Shaping a minibinder against a folate pathway enzyme

The target is 2-amino-4-hydroxy-6-hydroxymethyldihydropteridine pyrophosphokinase from Bacteroidota: MHLAYLLIGSNLGDKATYLKNASSYIQQQCGQIVKQSSFYETEPWGFTEQPSFLNQALCIKTDLAPTQLMHALLQIESLMGRTRTIKMGPRIIDLDILQIDQQIINTPLLQLPHPAMHLRRFALIPMVEIAPTLVHPTLNKTMTQLLTACSDETNVQKKIV

The starting minibinder has 76 residues: NEAERERDEAMYEKAVFLHRQAKQIYFDLQRIGHKYDKSLSGEQKEALAAAGNFYSDLIDELTAIKNYYEERLAAQ

Co-folded model of the target and the binder:
């Protein structure tokens, strides 16, 4: 049994509905969701044609090993990308693992903690909401401390859905 | 057959790895743009935006490739 912290995101279509559907698949196939953040919206830089991102952090209890969890999430991404509508593209959902307990993994296919989460306000802000005191195992800082020290200037706004 | 499955597995793993790398670069470019927006020249902004568009398109292509091989492996 592990606590896994996930970041789920979408930048196409009905973003909030896709994140809710992803959460349902995660609960069915990966583990029990024990915490979930609000939705957070981020505007892209320099791209007037690029849609905004909507992100949400989840904490799940899982019996899956880290590699098994990664593969399950990849399968959920693929399943959700196989929409039958011709207007839907192949990429509508993004499911990342940020951290699993205090585990440190560095393989080509899986890096834990996520190597960039401490650089990204769109990851840290929802993580502070659900796990402010969680310690990053290699940086030895809480999520709150990481957010305070983060130099990312990306505007991240809570979205009421 | 077994040789086809081994090739599909290798292609799937490569697509997953490249997809992850492309996303890392895309989000790094976004962070740089946000941080240095006031100090970048017009030419620098155009170059940075073009790079972002390239990686956004690459992520879409790698997603399609990743999904294609995932489906082939799931059918076995």
């Amino acid at each position: 049994m592990h606590l896994a912290y996930l970041l789920i995101g979408s930048n196409l279509g009905d973003k909030a509905t896709y994140l809710k559907n992803a959460s349902s698949y995660i609960q069915q196939q990966c583990g029990q969701i024990v915490k979930q953040s609000s939705f957070y919206e981020t505007e892209p830089w320099g791209f007037t044609e690029q849609p905004s991102f909507l992100n949400q952090a989840l904490c799940i209890k899982t019996d899956l090993a880290p590699t098994q969890l990664m593969h399950a999430l990849l399968q959920i991404e693929s399943l959700m990308g196989r929409t039958r509508t011709i207007k839907m593209g192949p990429r509508i959902i993004d499911l990342d693992i940020l951290q699993i307990d205090q585990q440190i993994i560095n393989t080509p296919l899986l890096q834990l903690p996520h190597p960039a989460m401490h650089l990204r306000r769109f990851a840290l802000i929802p993580m502070v909401e659900i796990a402010p005191t969680l310690v990053h195992p290699t940086l030895n800082k809480t999520m709150t401390q990481l957010l305070t020290a983060c130099s990312d200037e990306t505007n991240v706004q809570k979205k009421i859905v | 057959n077994e040789a086809e499955r081994e090739r599909d597995e290798a292609m799937y793993e490569k697509a997953v790895f490249l997809h992850r790398q492309a996303k890392q670069i895309y989000f790094d470019l976004q962070r740089i743009g946000h941080k240095y927006d006031k100090s970048l020249s017009g030419e620098q902004k155009e170059a940075l935006a073009a790079a972002g568009n390239f990686y956004s398109d690459l992520i879409d292509e790698l997603t399609a490739i990743k999904n294609y091989y995932e489906e082939r492996l799931a059918a076995q």

Two binder helices cover the site. The target offers aromatic loop residues W45 and F47, acidic strand residues D94 and D96, a helix bearing L74 and S78, and a loop containing P108 and L109. All structures and binding effects here are computed, with nothing measured in a lab. Substitutions are always in the binder, and the partners they contact belong to the target.

Problem: Binder K23 forms salt bridges with target D94 and D96, while Q24 grazes P115 and R120. What does K23->R/Q24->I do?

Solution: This candidate ranks higher and becomes the current lead. R23 keeps the bridges and packs against D94, despite nearing positively charged R91, while I24 brushes H114, P115 and R120. Better packing at either position could be responsible.

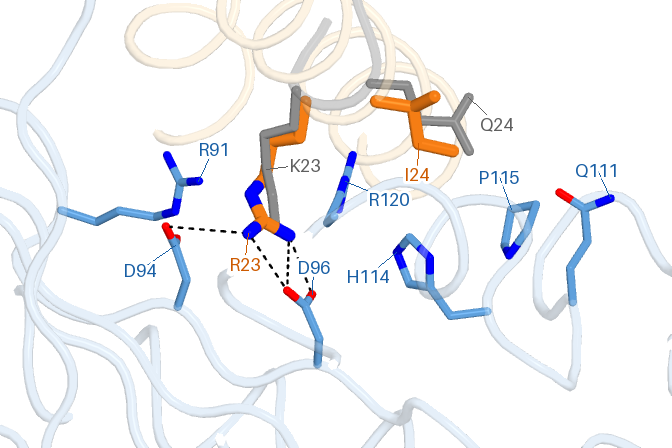
K23->R/Q24->I near target D94, D96 and P115, with old side chains gray, new ones orange and target residues blue. Only one of the repeated predictions is pictured each time, with dashes for its possible hydrogen bonds; the text counts only contacts that most of the models share.

Problem: Binder V16 rests on target L74, and A49 skims W45, G46 and F47. How does V16->T/A49->Y fare?

Solution: It is predicted to impair binding. T16 touches L74 and L109, and Y49 hydrogen-bonds to T48 and Q50, but binder N53 loses F47. A polar threonine among leucines, or tyrosine's bulk, may outweigh the new bonds.

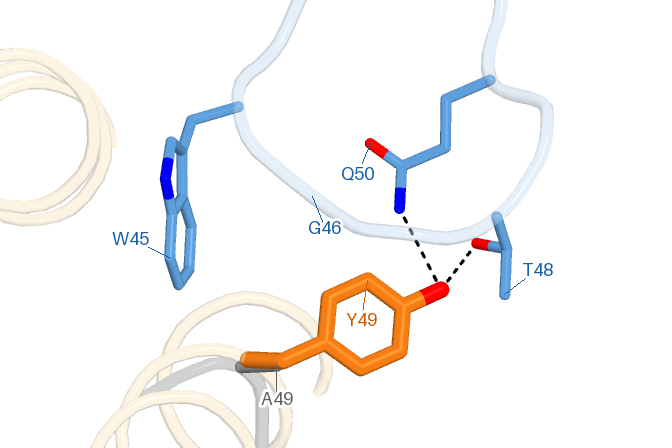
A49->Y beside target G46, T48 and Q50.

Problem: Binder R20 hydrogen-bonds to the target's L109 backbone, and L48 lies against W45. What follows from R20->L/L48->W?

Solution: The candidate ranks far lower. The binder shifts, L20 meets L109 and L110, W48 hardly reaches W45, and binder R23 loses its D94 bridge. Tryptophan may be too large to fit where leucine does.

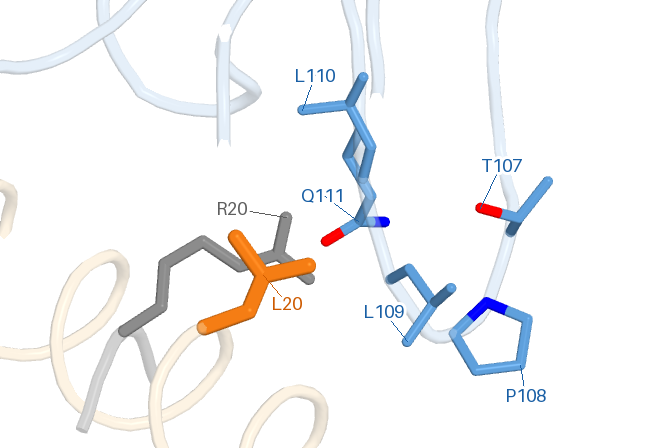
R20->L beside target L109 and L110.

Problem: Binder F27 sits against target F53, R120 and F122, while G52 scarcely meets F47. What about F27->H/G52->I?

Solution: The predicted effect is positive, and both are carried forward. H27 keeps the same partners, I52 packs against W45, T48 and Q50, and binder Y26 gains a hydrogen bond to Q50. Filling the space beside glycine plausibly helps, though neither substitution is tested alone.

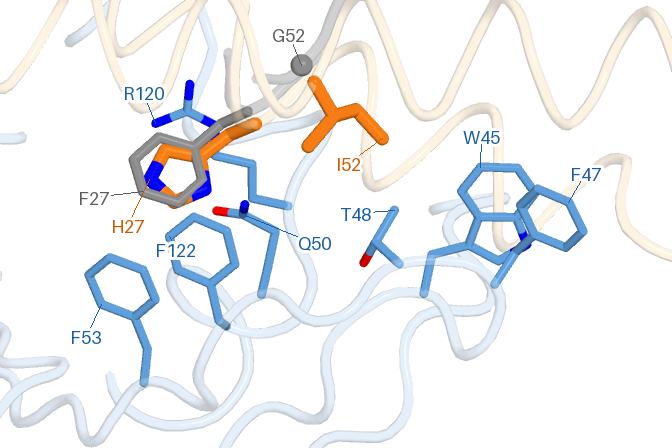
F27->H/G52->I among target W45, Q50, F53 and F122.

Problem: Binder Y12 grazes target L74, while E70 hydrogen-bonds to S78 and pairs with R82. Where does Y12->L/E70->V land?

Solution: It comes out ahead in the prediction and becomes the current lead. L12 stays peripheral, V70 packs against L74, Q75 and S78, and binder R20 gains hydrogen bonds to Q111 and the P108 backbone. Nonpolar packing may suit this target helix, but either substitution could contribute.

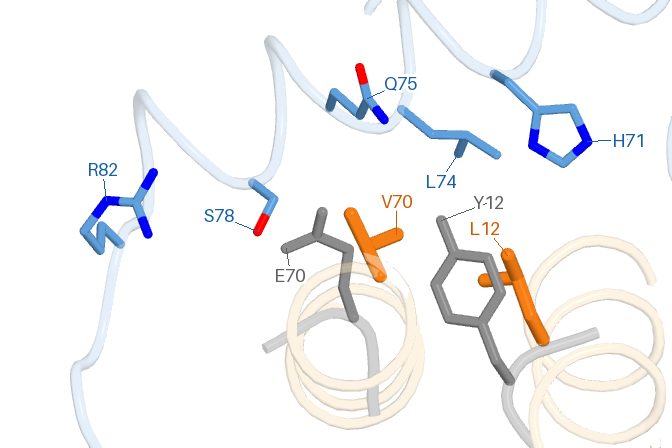
Y12->L/E70->V along target L74, Q75 and S78.

Problem: Binder R20 now bonds to target P108, L109 and Q111, and R23 bridges D94 and D96. Does R20->M/R23->K matter?

Solution: The ranking barely moves, so the current lead stays. M20 trades hydrogen bonds for contact with H114. K23 keeps the bridges, suggesting that either positive side chain serves.

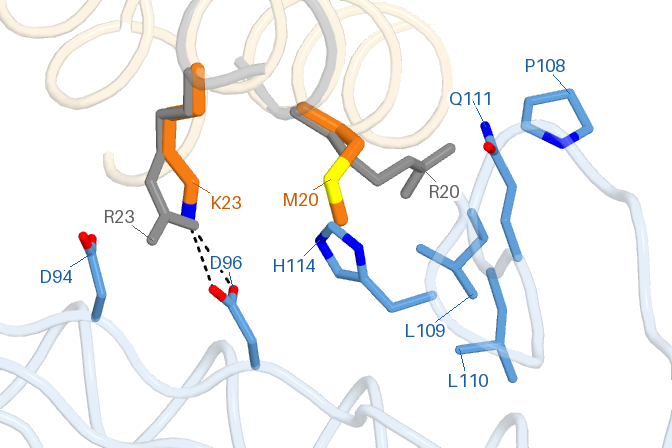
R20->M/R23->K near target D94, D96 and H114.

Problem: Binder Q30 touches target P44 and bonds to the W45 backbone, while R23 pairs with the aspartates. What does R23->K/Q30->E bring?

Solution: The prediction is essentially unchanged. K23 holds the bridges and E30 reproduces glutamine's contacts, probably because their shapes are similar.

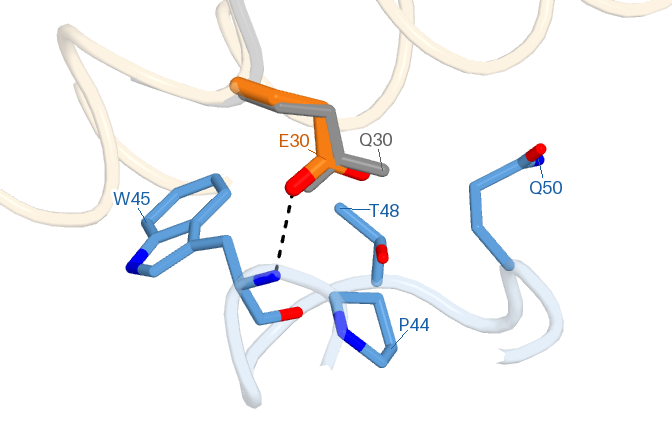
Q30->E beside target P44 and W45.

Problem: Binder R20 bonds to the target's P108 loop, and A49 touches F47. How does R20->A/A49->M compare?

Solution: It ranks about level. A20 makes no lasting contact, while M49 lies against W45 and G46. Either the arginine is dispensable or the new packing compensates.

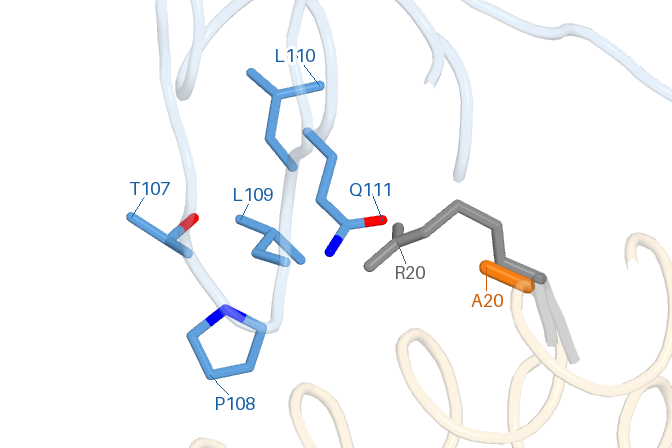
R20->A near target P108, L109 and Q111.

Problem: Binder N53 hydrogen-bonds to target Q50, and R20 to the P108 loop. What happens with R20->S/N53->F?

Solution: The predicted effect is neutral. S20 lets go of the target and F53 packs against Q50, hinting that the replaced hydrogen bonds add little net benefit.

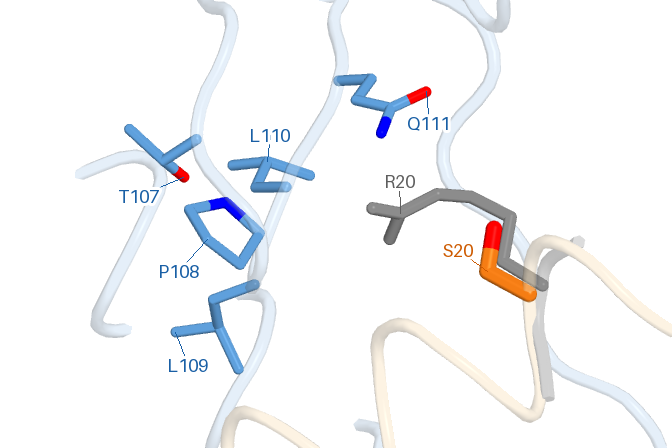
R20->S near target P108, L109 and Q111.

Problem: Binder G33 hydrogen-bonds through its backbone to target W45, while R20 holds the P108 loop. What comes of R20->Q/G33->W?

Solution: This pair is expected to hurt. Q20 disengages, and W33 packs against W45 and F47, but binder Q30 and H34 lose their bonds to the W45 and E43 backbones, respectively. Since other replacements of R20 are tolerated, crowding at 33 seems the likelier cause.

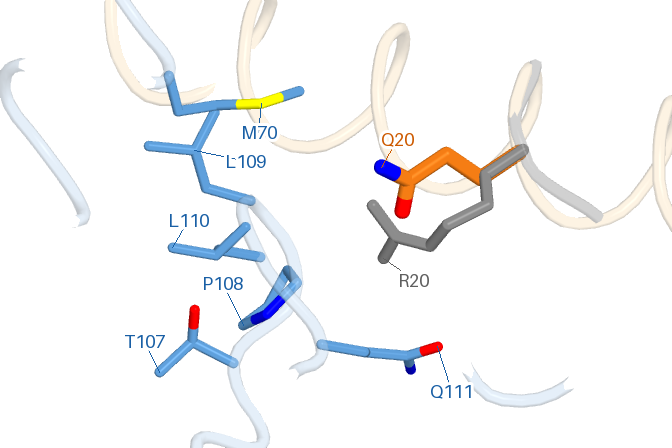
R20->Q near target P108, L109 and Q111.

Problem: Binder H27 contacts target F53, R120 and F122, while K66 touches L74 and pairs with E77. How does H27->Q/K66->F do?

Solution: It comes out far behind in the prediction. Q27 bonds to R120 but leaves F53, and F66 contacts H71, L74 and Q75 without the salt bridge. The binder shifts, and its R20 loses its hydrogen bonds. The missing ring, the missing charge or both may explain this.

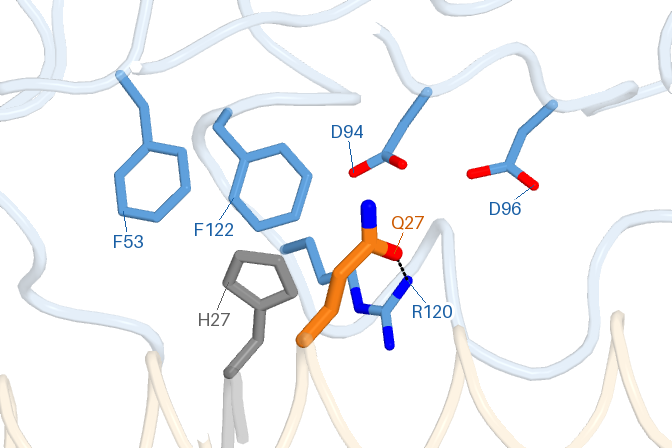
H27->Q among target F53, R120 and F122.

Problem: Binder S56 hydrogen-bonds to target Q50, and Y68 has no stable partner. What is the effect of S56->Q/Y68->A?

Solution: Predicted binding stays much the same. Q56 packs against Q50, A68 remains uninvolved, and binder D60 loses its salt bridge to R91, which may therefore be expendable.

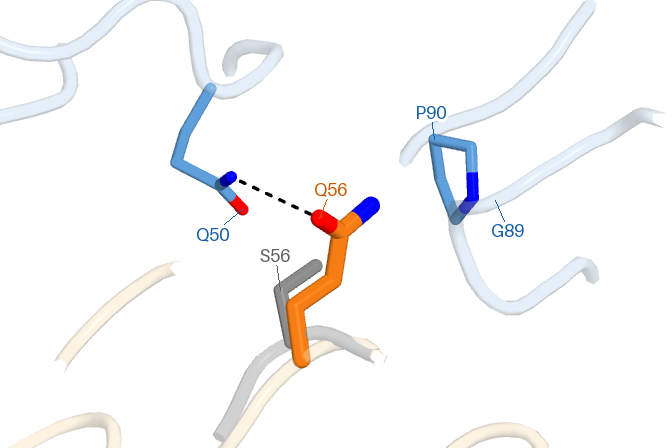
S56->Q near target Q50, G89 and P90.

Problem: Binder F17 leans on target P108, while Y68 is off the interface. What about F17->V/Y68->L?

Solution: The candidate roughly ties with the current lead. V17 still reaches P108, so a smaller nonpolar group appears sufficient.

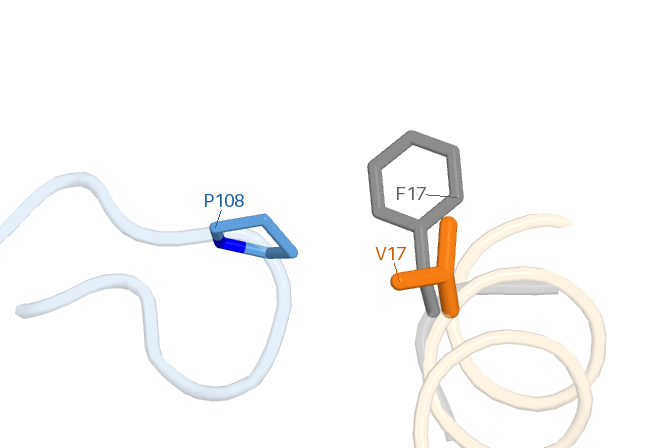
F17->V beside target P108.

Problem: Binder I59 lies against target R91, and R23 bridges D94 and D96. Where does R23->K/I59->T rank?

Solution: It finishes about even. T59 still contacts R91 and K23 keeps the bridges, so the relevant shape and charge seem preserved.

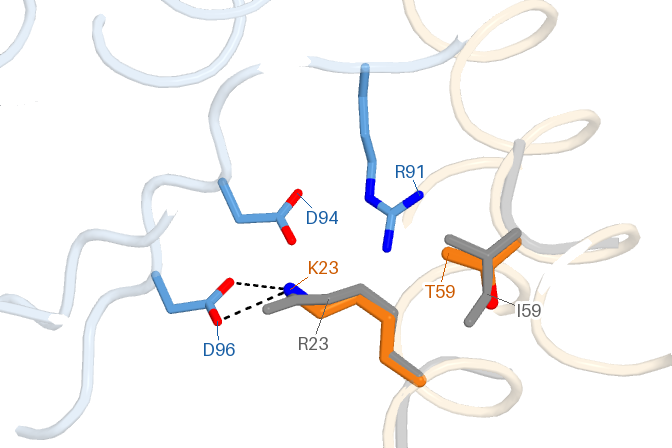
R23->K/I59->T near target R91, D94 and D96.

Problem: Binder A49 touches target F47, and T63 touches R91. What does A49->K/T63->Q change?

Solution: Little changes in the ranking. K49 packs against W45 and Q63 stays on R91. Flexible side chains can probably adapt at both positions.

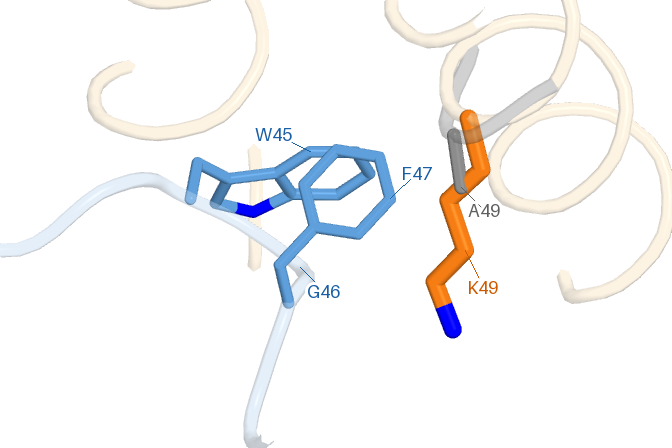
A49->K beside target W45, G46 and F47.

Problem: Binder D37 hydrogen-bonds to target W45, while Y68 lacks a partner. How does D37->E/Y68->M fare?

Solution: It is expected neither to help nor to hurt. M68 stays uninvolved and E37 retains the bond, apparently with room for its extra length.

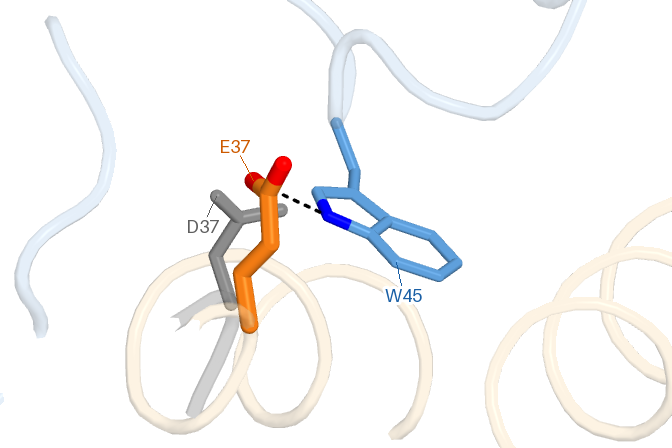
D37->E beside target W45.

Problem: Binder K45 lies across target W45 and F47, and R20 bonds to the P108 loop. What results from R20->L/K45->M?

Solution: The prediction holds steady. L20 packs against Q111, H114 and P115, and M45 keeps lysine's partners, suggesting that charge is unnecessary there. Tolerance of L20 also points toward L48->W as the earlier problem, although the lead has changed since then.

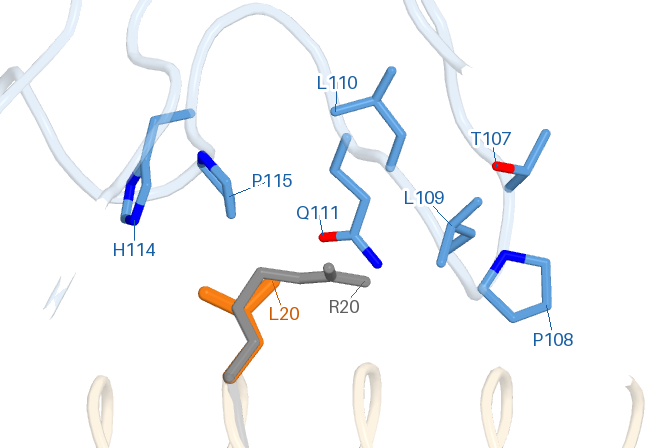
R20->L near target Q111, H114 and P115.

The best design carries Y12->L/K23->R/Q24->I/F27->H/G52->I/E70->V and ranks far higher than the start, with a confidently predicted interface: NEAERERDEAMLEKAVFLHRQARIIYHDLQRIGHKYDKSLSGEQKEALAAAINFYSDLIDELTAIKNYYVERLAAQ

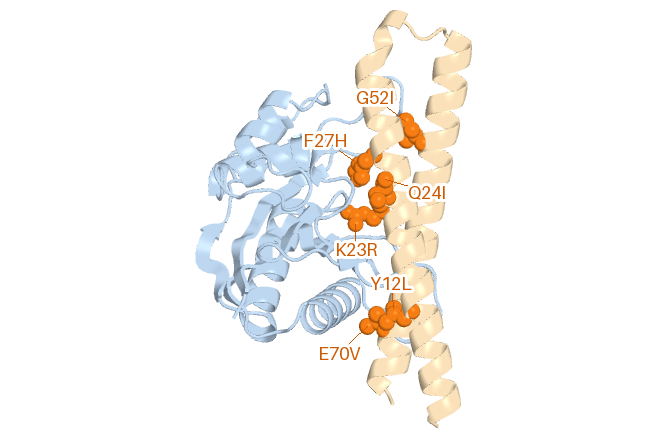
The final complex, with the target pale blue, the binder pale orange and substituted side chains as orange spheres.

The predictions favor a binder that fits closely around the target's W45 loop, with aliphatic side chains at binder positions 48 and 52, glycine at 33, and hydrogen bonding from 30, 34 and 37. They favor a positive charge at 23 for target D94 and D96, a ring at 27 against F53 and F122, lysine at 66 opposite E77, and compact nonpolar residues at 24 and 70. Because substitutions come in pairs, these individual preferences are inferences.

Binder positions 20 and 68 accept varied chemistry, and 49 accepts flexible chains. The changes to avoid are those seen in lower-ranking candidates: large aromatics at 33, 48 or 49, a polar residue at 16, and removing the ring at 27 together with the charge at 66.